# Mutating an antibody Fv against a bacterial TPR repeat-containing protein

The target is a bacterial TPR repeat-containing protein: MNTQEFLRLIDKQASCPQTLPKALQALWYDKKGNWNQAHEIVQNANDLDSAWVHAYLHRQEGDLHNARYWYHRSSQPEFVGELNQEWEHITSLLLKKVNTTHGC

The starting Fv, numbered sequentially along each chain: VH: QVQLVQSGAEVKKPGSSVKVSCKASGGTFSKSAIHWVRQAPGQGLEYLGYILLQYDYTVYNEKFKGRVTITADKSTSTAYMELSSLRSEDTAVYYCAREVRIRRSYKLSYWGQGTMVTVSS VL: DVVMTQSPLSLPVTLGQPASISCRSSQSVQYSGGNTMLYWFQQRPGQSPRRLIYKVSNRASGVPDRFSGSGSGTDFTLKISRVEAEDVGVYYCMQSFRVPDTFGQGTKLEIK

Nothing here has been measured at the bench; all structures and effects on binding are computed predictions.

## Light V56→A/R98→Q

Introduced into the starting Fv, light V56→A/R98→Q is predicted to be a neutral change for binding. Light position 56, in CDR-L2, has no stable target contact as valine or alanine. In CDR-L3, R98 grazes target R68 and V80, while glutamine grazes only R68. A hydrogen bond from light S96 to target H65 also disappears, at no apparent net cost. The starting design remains the current lead.

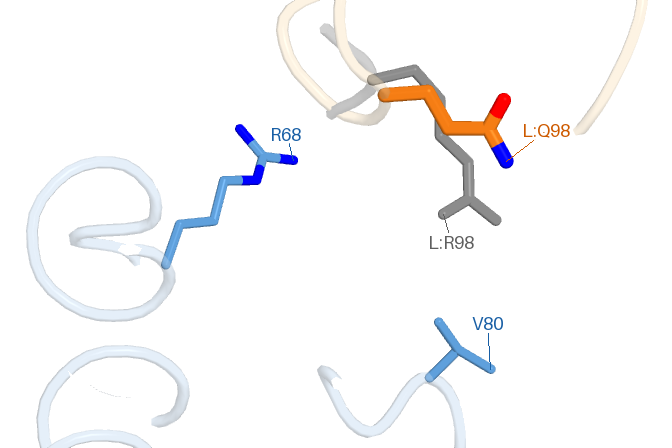
Light R98→Q beside target R68 and V80, with the old side chain gray, the new one orange and target residues blue. Only one of the repeated predictions is pictured each time, with dashes for its possible hydrogen bonds; a bond that most other predictions lack is treated as absent in the text.

## Heavy L52→P

For the heavy L52→P variant, predicted affinity falls sharply relative to the current lead. This CDR-H2 leucine rests against target H65, and with proline the complex cannot be modelled reliably. Proline has less reach and restricts the backbone, so it may both remove packing and distort the loop. Leucine stays.

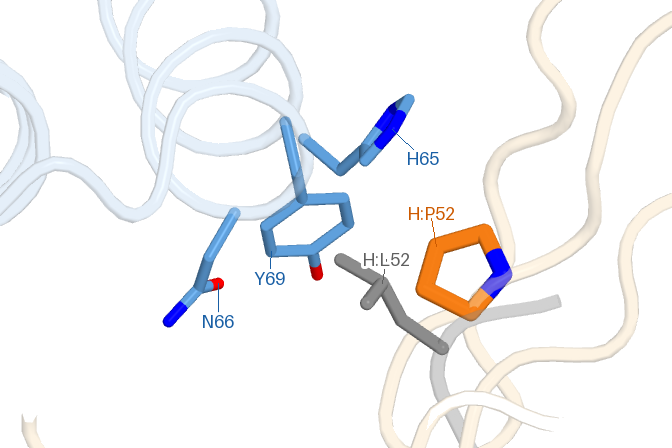
Heavy L52→P with target H65, N66 and Y69.

## Light F97→K

The light F97→K variant's computed affinity increases greatly. In CDR-L3, F97 makes a backbone hydrogen bond to target R68, whereas lysine only brushes target L64 and R68.

Most of the change is elsewhere. Heavy Y50 gains a hydrogen bond to target R68, light Y31 settles against target G62, and light S32 switches its hydrogen bond from target E82 to the backbone of target R59. Light S96 loses its bond to target H65, and light V99 its packing against target R68. The benefit may therefore come from a resettling of the interface more than from lysine's own contacts. This variant becomes the current lead.

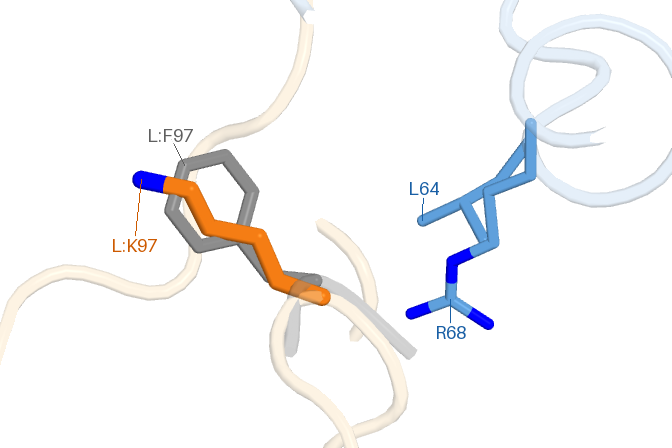
Light F97→K with target L64 and R68.

## Light R98→Q

The predicted effect of light R98→Q alone is detrimental. Neither residue holds a lasting target contact from this CDR-L3 position in the K97 background, so the contacts don't explain the drop. Arginine is retained.

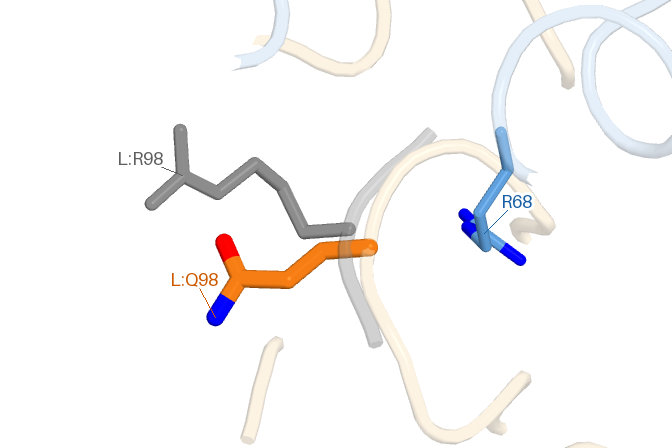
Light R98→Q with target R68.

## Heavy L52→T

With heavy L52→T introduced, modelled affinity falls steeply. In the current lead, the leucine lies against both target H65 and N66; threonine yields no trustworthy binding pose. Since threonine lacks proline's backbone constraint, the simplest shared explanation is that both are too short to supply leucine's nonpolar surface. The mutation is dropped.

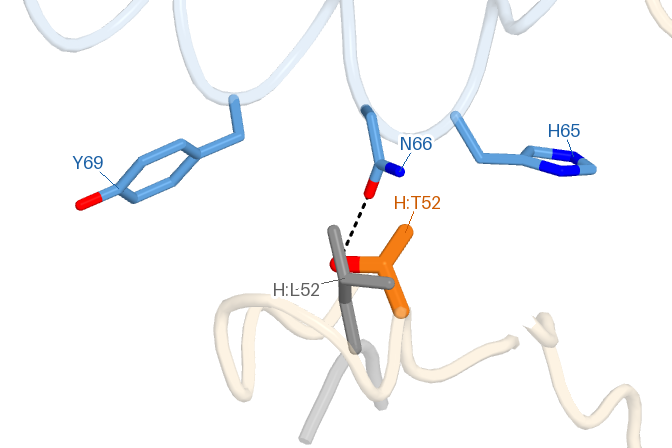
Heavy L52→T with target H65, N66 and Y69.

## Heavy Y50→L

Carrying heavy Y50→L, the Fv is expected to bind far more weakly than the current lead. This CDR-H2 tyrosine sits against target H65 and hydrogen-bonds to target H65 and R68. With leucine, no dependable pose emerges, plausibly because it offers neither a flat ring nor a hydroxyl. Tyrosine stays.

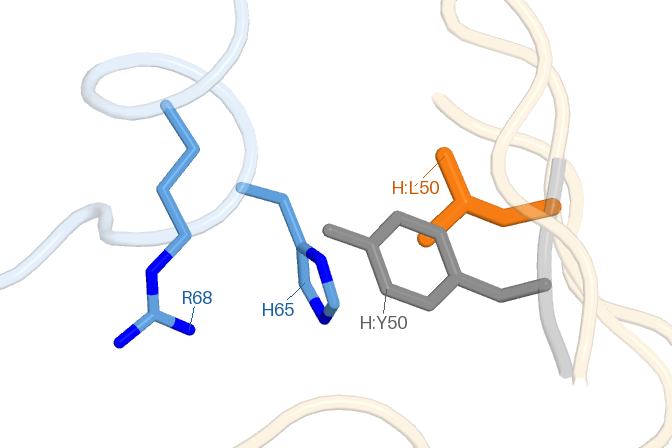
Heavy Y50→L with target H65 and R68.

## Heavy Y106→D

In this Fv, heavy Y106→D is a roughly neutral change for predicted binding. The CDR-H3 tyrosine only skims target D63 in the current lead, and aspartate makes no persistent contact. There seems to be little to lose in this background. The current lead is unchanged.

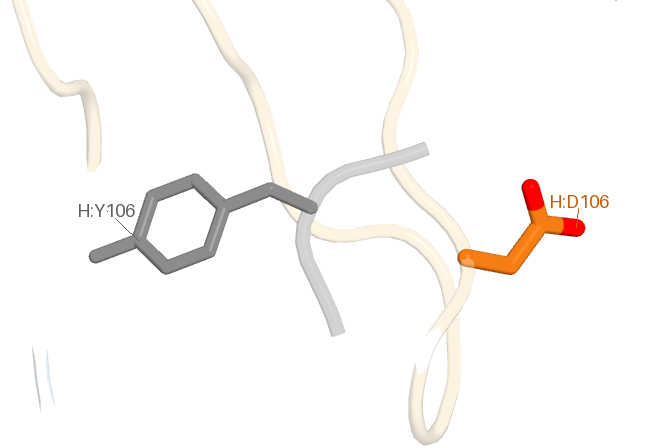
Heavy Y106→D, with the old binder overlaid on the new pose and no target residue near enough to draw.

## Heavy A33→V

For the heavy A33→V variant, predicted affinity rises. Alanine in CDR-H1 hardly reaches target H65, while valine packs against it. The extra methyl groups probably fill space beside a histidine already met by heavy Y50 and L52. Light M37 also gains packing against target G62, and light S96 a backbone hydrogen bond to target R68. Heavy V33 joins light K97 in the current lead.

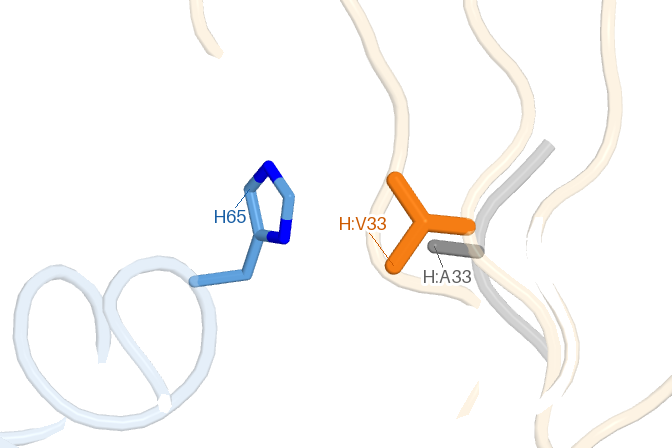
Heavy A33→V with target H65.

## Light N35→M

The light N35→M variant's modelled affinity decreases. Both side chains lie against target G62 from CDR-L1, but nearby light Y31 loses a backbone hydrogen bond to target R59. The longer, nonpolar methionine may nudge the loop without adding anything in return. Asparagine is kept.

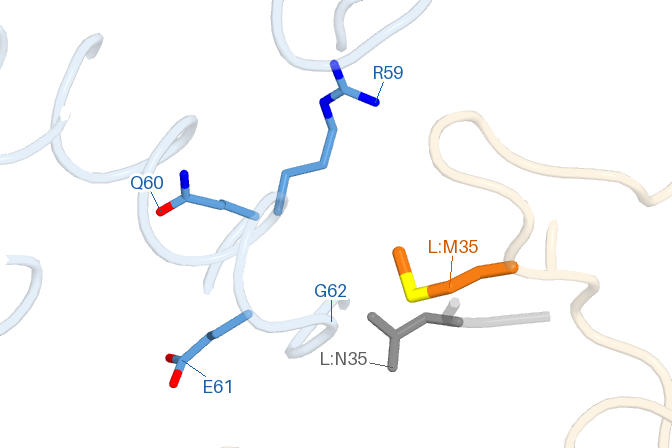
Light N35→M with target R59, Q60, E61 and G62.

## Heavy Y57→D

The computed effect of heavy Y57→D on binding is severely detrimental. This CDR-H2 tyrosine spreads across R68, Y69 and H72 on a target helix. With aspartate, the Fv adopts a different pose, in which the new residue contacts and hydrogen-bonds to target H89. A small carboxylate apparently cannot replace the broad aromatic surface, even with positively charged target R68 nearby. The variant is set aside.

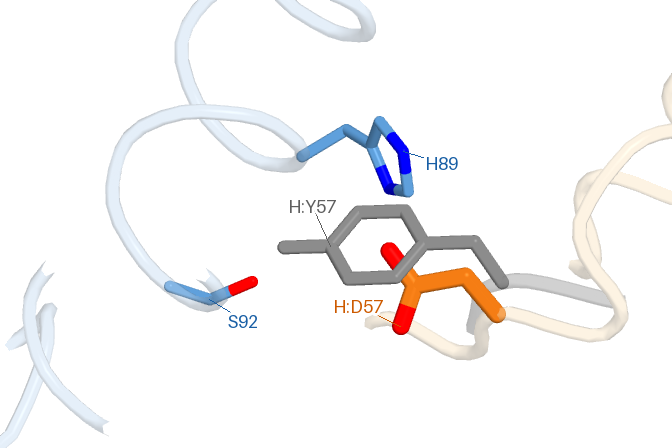
Heavy Y57→D with target H89 and S92, the old binder overlaid on the new pose.

## Heavy R101→K/light S96→G

Carrying heavy R101→K/light S96→G, the Fv is predicted to bind more strongly than the current lead. In CDR-H3, R101 forms a salt bridge with target D63. Lysine bridges to both target E61 and D63 and packs against the latter, perhaps because its compact charged tip fits better between the acids.

In CDR-L3, glycine gives up serine's backbone hydrogen bond to target R68 and only lightly touches target L64 and R68. Elsewhere, heavy Y106 gains a hydrogen bond to target N66, light Y31 loses its backbone bond to target R59, and light M37 comes off target G62. This variant alone cannot divide the credit. Both mutations enter the current lead.

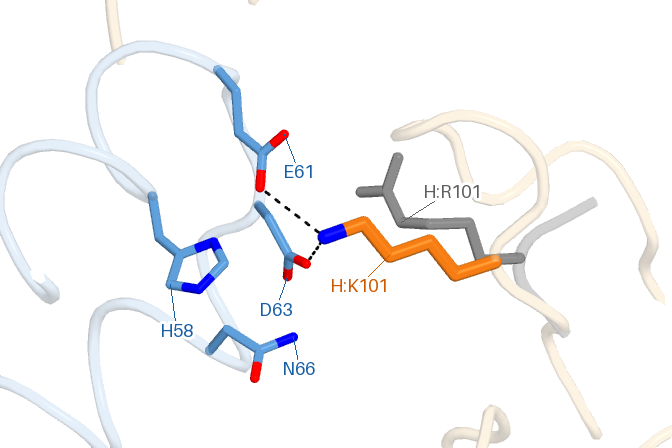
Heavy R101→K with target H58, E61, D63 and N66.

## Heavy Y55→N

With heavy Y55→N, predicted binding suffers a major setback. The CDR-H2 tyrosine leans on target Y69 and W70, while asparagine reaches only Y69. Heavy Y50 also loses its hydrogen bond to target R68, and heavy K101 loses its salt bridge to target E61 and its packing against target D63. A large ring on this aromatic patch may steady the wider interface. Tyrosine remains.

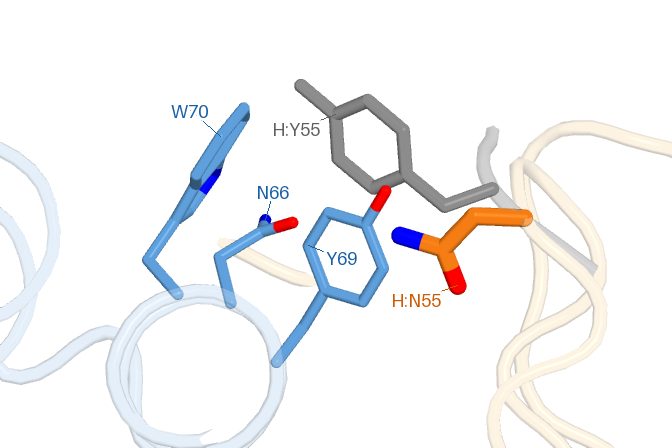
Heavy Y55→N with target N66, Y69 and W70.

## Light K55→E/V99→L

For the light K55→E/V99→L variant, computed affinity falls. K55 in CDR-L2 hydrogen-bonds to the backbone of target G62, and glutamate makes no stable contact. In CDR-L3, leucine turns valine's glancing touch on target R68 into real packing. Heavy Y106 loses its bond to target N66, and light M37 its packing against target L64.

The charge reversal is a reasonable suspect, since it removes a hydrogen-bond donor and puts an acid near target E61 and D63, but neither mutation is tested alone. Neither is carried forward.

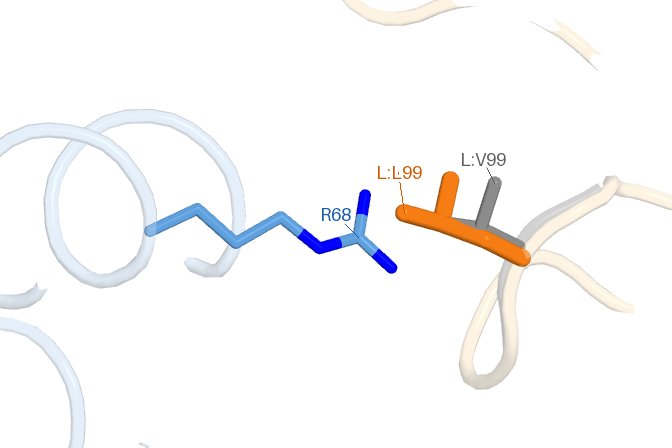
Light V99→L with target R68.

## Heavy V100→I

The heavy V100→I variant's predicted affinity is about maintained. Neither side chain consistently engages the target from this CDR-H3 position, which fits the lack of an effect. The current lead keeps valine.

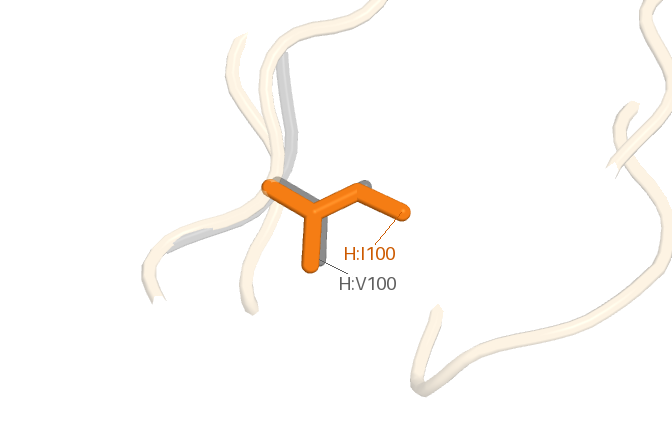
Heavy V100→I, with no target residue close enough to show.

## Heavy L52→Q/light S32→I

The modelled effect of heavy L52→Q/light S32→I on binding is strongly unfavorable. Glutamine trades leucine's packing against target H65 and N66 for a hydrogen bond to N66. In CDR-L1, isoleucine preserves serine's packing against target R59 and L83 but, lacking a hydroxyl, loses the bond to the R59 backbone. Heavy Y106 also loses its bond to target N66.

The result agrees with the other replacements of heavy L52, although the light mutation could contribute too. Both are dropped.

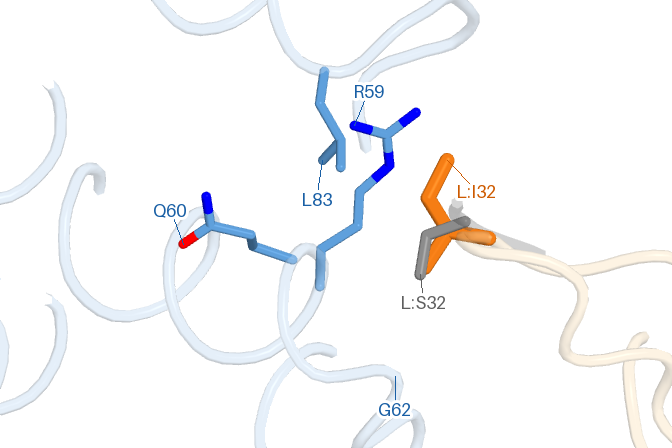
Light S32→I with target R59, Q60, G62 and L83.

## Heavy K101→R

With heavy K101→R introduced, expected affinity falls. Arginine retains the salt bridge to target D63 but loses lysine's packing there and its bridge to target E61. Because light G96 stays in place, this reversion isolates heavy position 101: lysine is favored in this background, and positive charge alone does not account for it. The current lead keeps lysine.

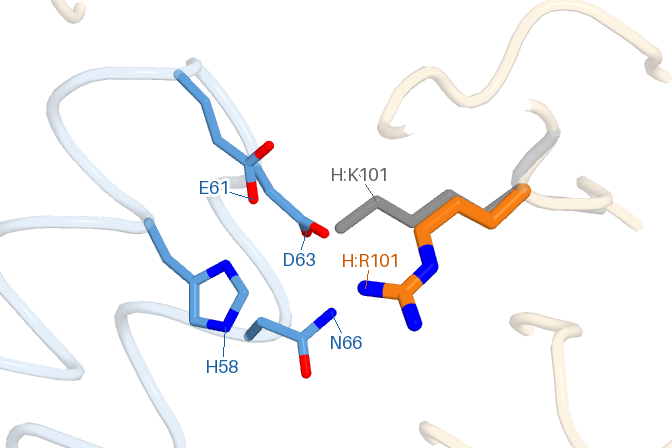
Heavy K101→R with target H58, E61, D63 and N66.

## Heavy A33→V/R101→K with light S96→G/F97→K

The best design overall carries these mutations and is predicted to bind far better than the start, with a confidently modelled interface.

Its sequence: VH: QVQLVQSGAEVKKPGSSVKVSCKASGGTFSKSVIHWVRQAPGQGLEYLGYILLQYDYTVYNEKFKGRVTITADKSTSTAYMELSSLRSEDTAVYYCAREVKIRRSYKLSYWGQGTMVTVSS VL: DVVMTQSPLSLPVTLGQPASISCRSSQSVQYSGGNTMLYWFQQRPGQSPRRLIYKVSNRASGVPDRFSGSGSGTDFTLKISRVEAEDVGVYYCMQGKRVPDTFGQGTKLEIK

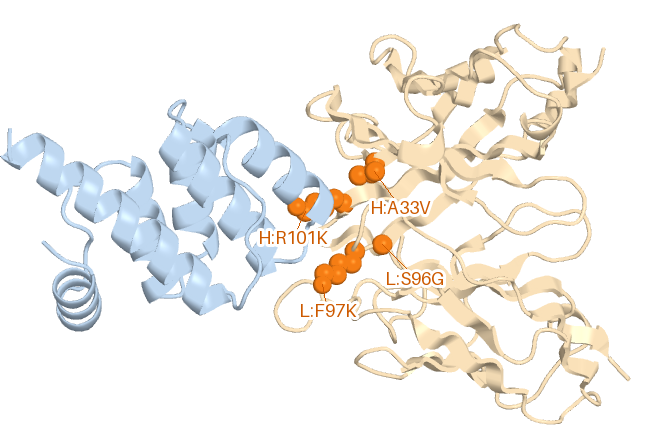
The whole final complex, with the target pale blue, the binder pale orange and side chains that differ from the start as orange spheres.

## What this target wants from a binder

The predictions favor aromatic and nonpolar packing along the target helix from H65 to H72. CDR-H2 carries this contact, with tyrosine at heavy 50 for packing and hydrogen bonds, leucine at heavy 52 against target H65 and N66, and tyrosines at heavy 55 and 57 over target R68, Y69, W70 and H72. Valine at heavy 33 adds to the packing around target H65.

Along target R59 to L64, they favor well-placed positive charge and small polar groups. Lysine beats arginine at heavy 101, and asparagine beats methionine at light 35. Light S32 and K55 bond to the target backbone and look worth keeping, though each is changed only in a double mutant. In CDR-L3, lysine is strongly preferred to phenylalanine at light 97, probably indirectly, while the separate effect of light G96 is unknown.

Above all, the predictions argue against shrinking the CDR-H2 contact residues or trading their packing for small polar groups. More tentatively, they disfavor an acid at light 55. Residues without steady contacts also deserve care, since replacing light R98 can still cost predicted affinity.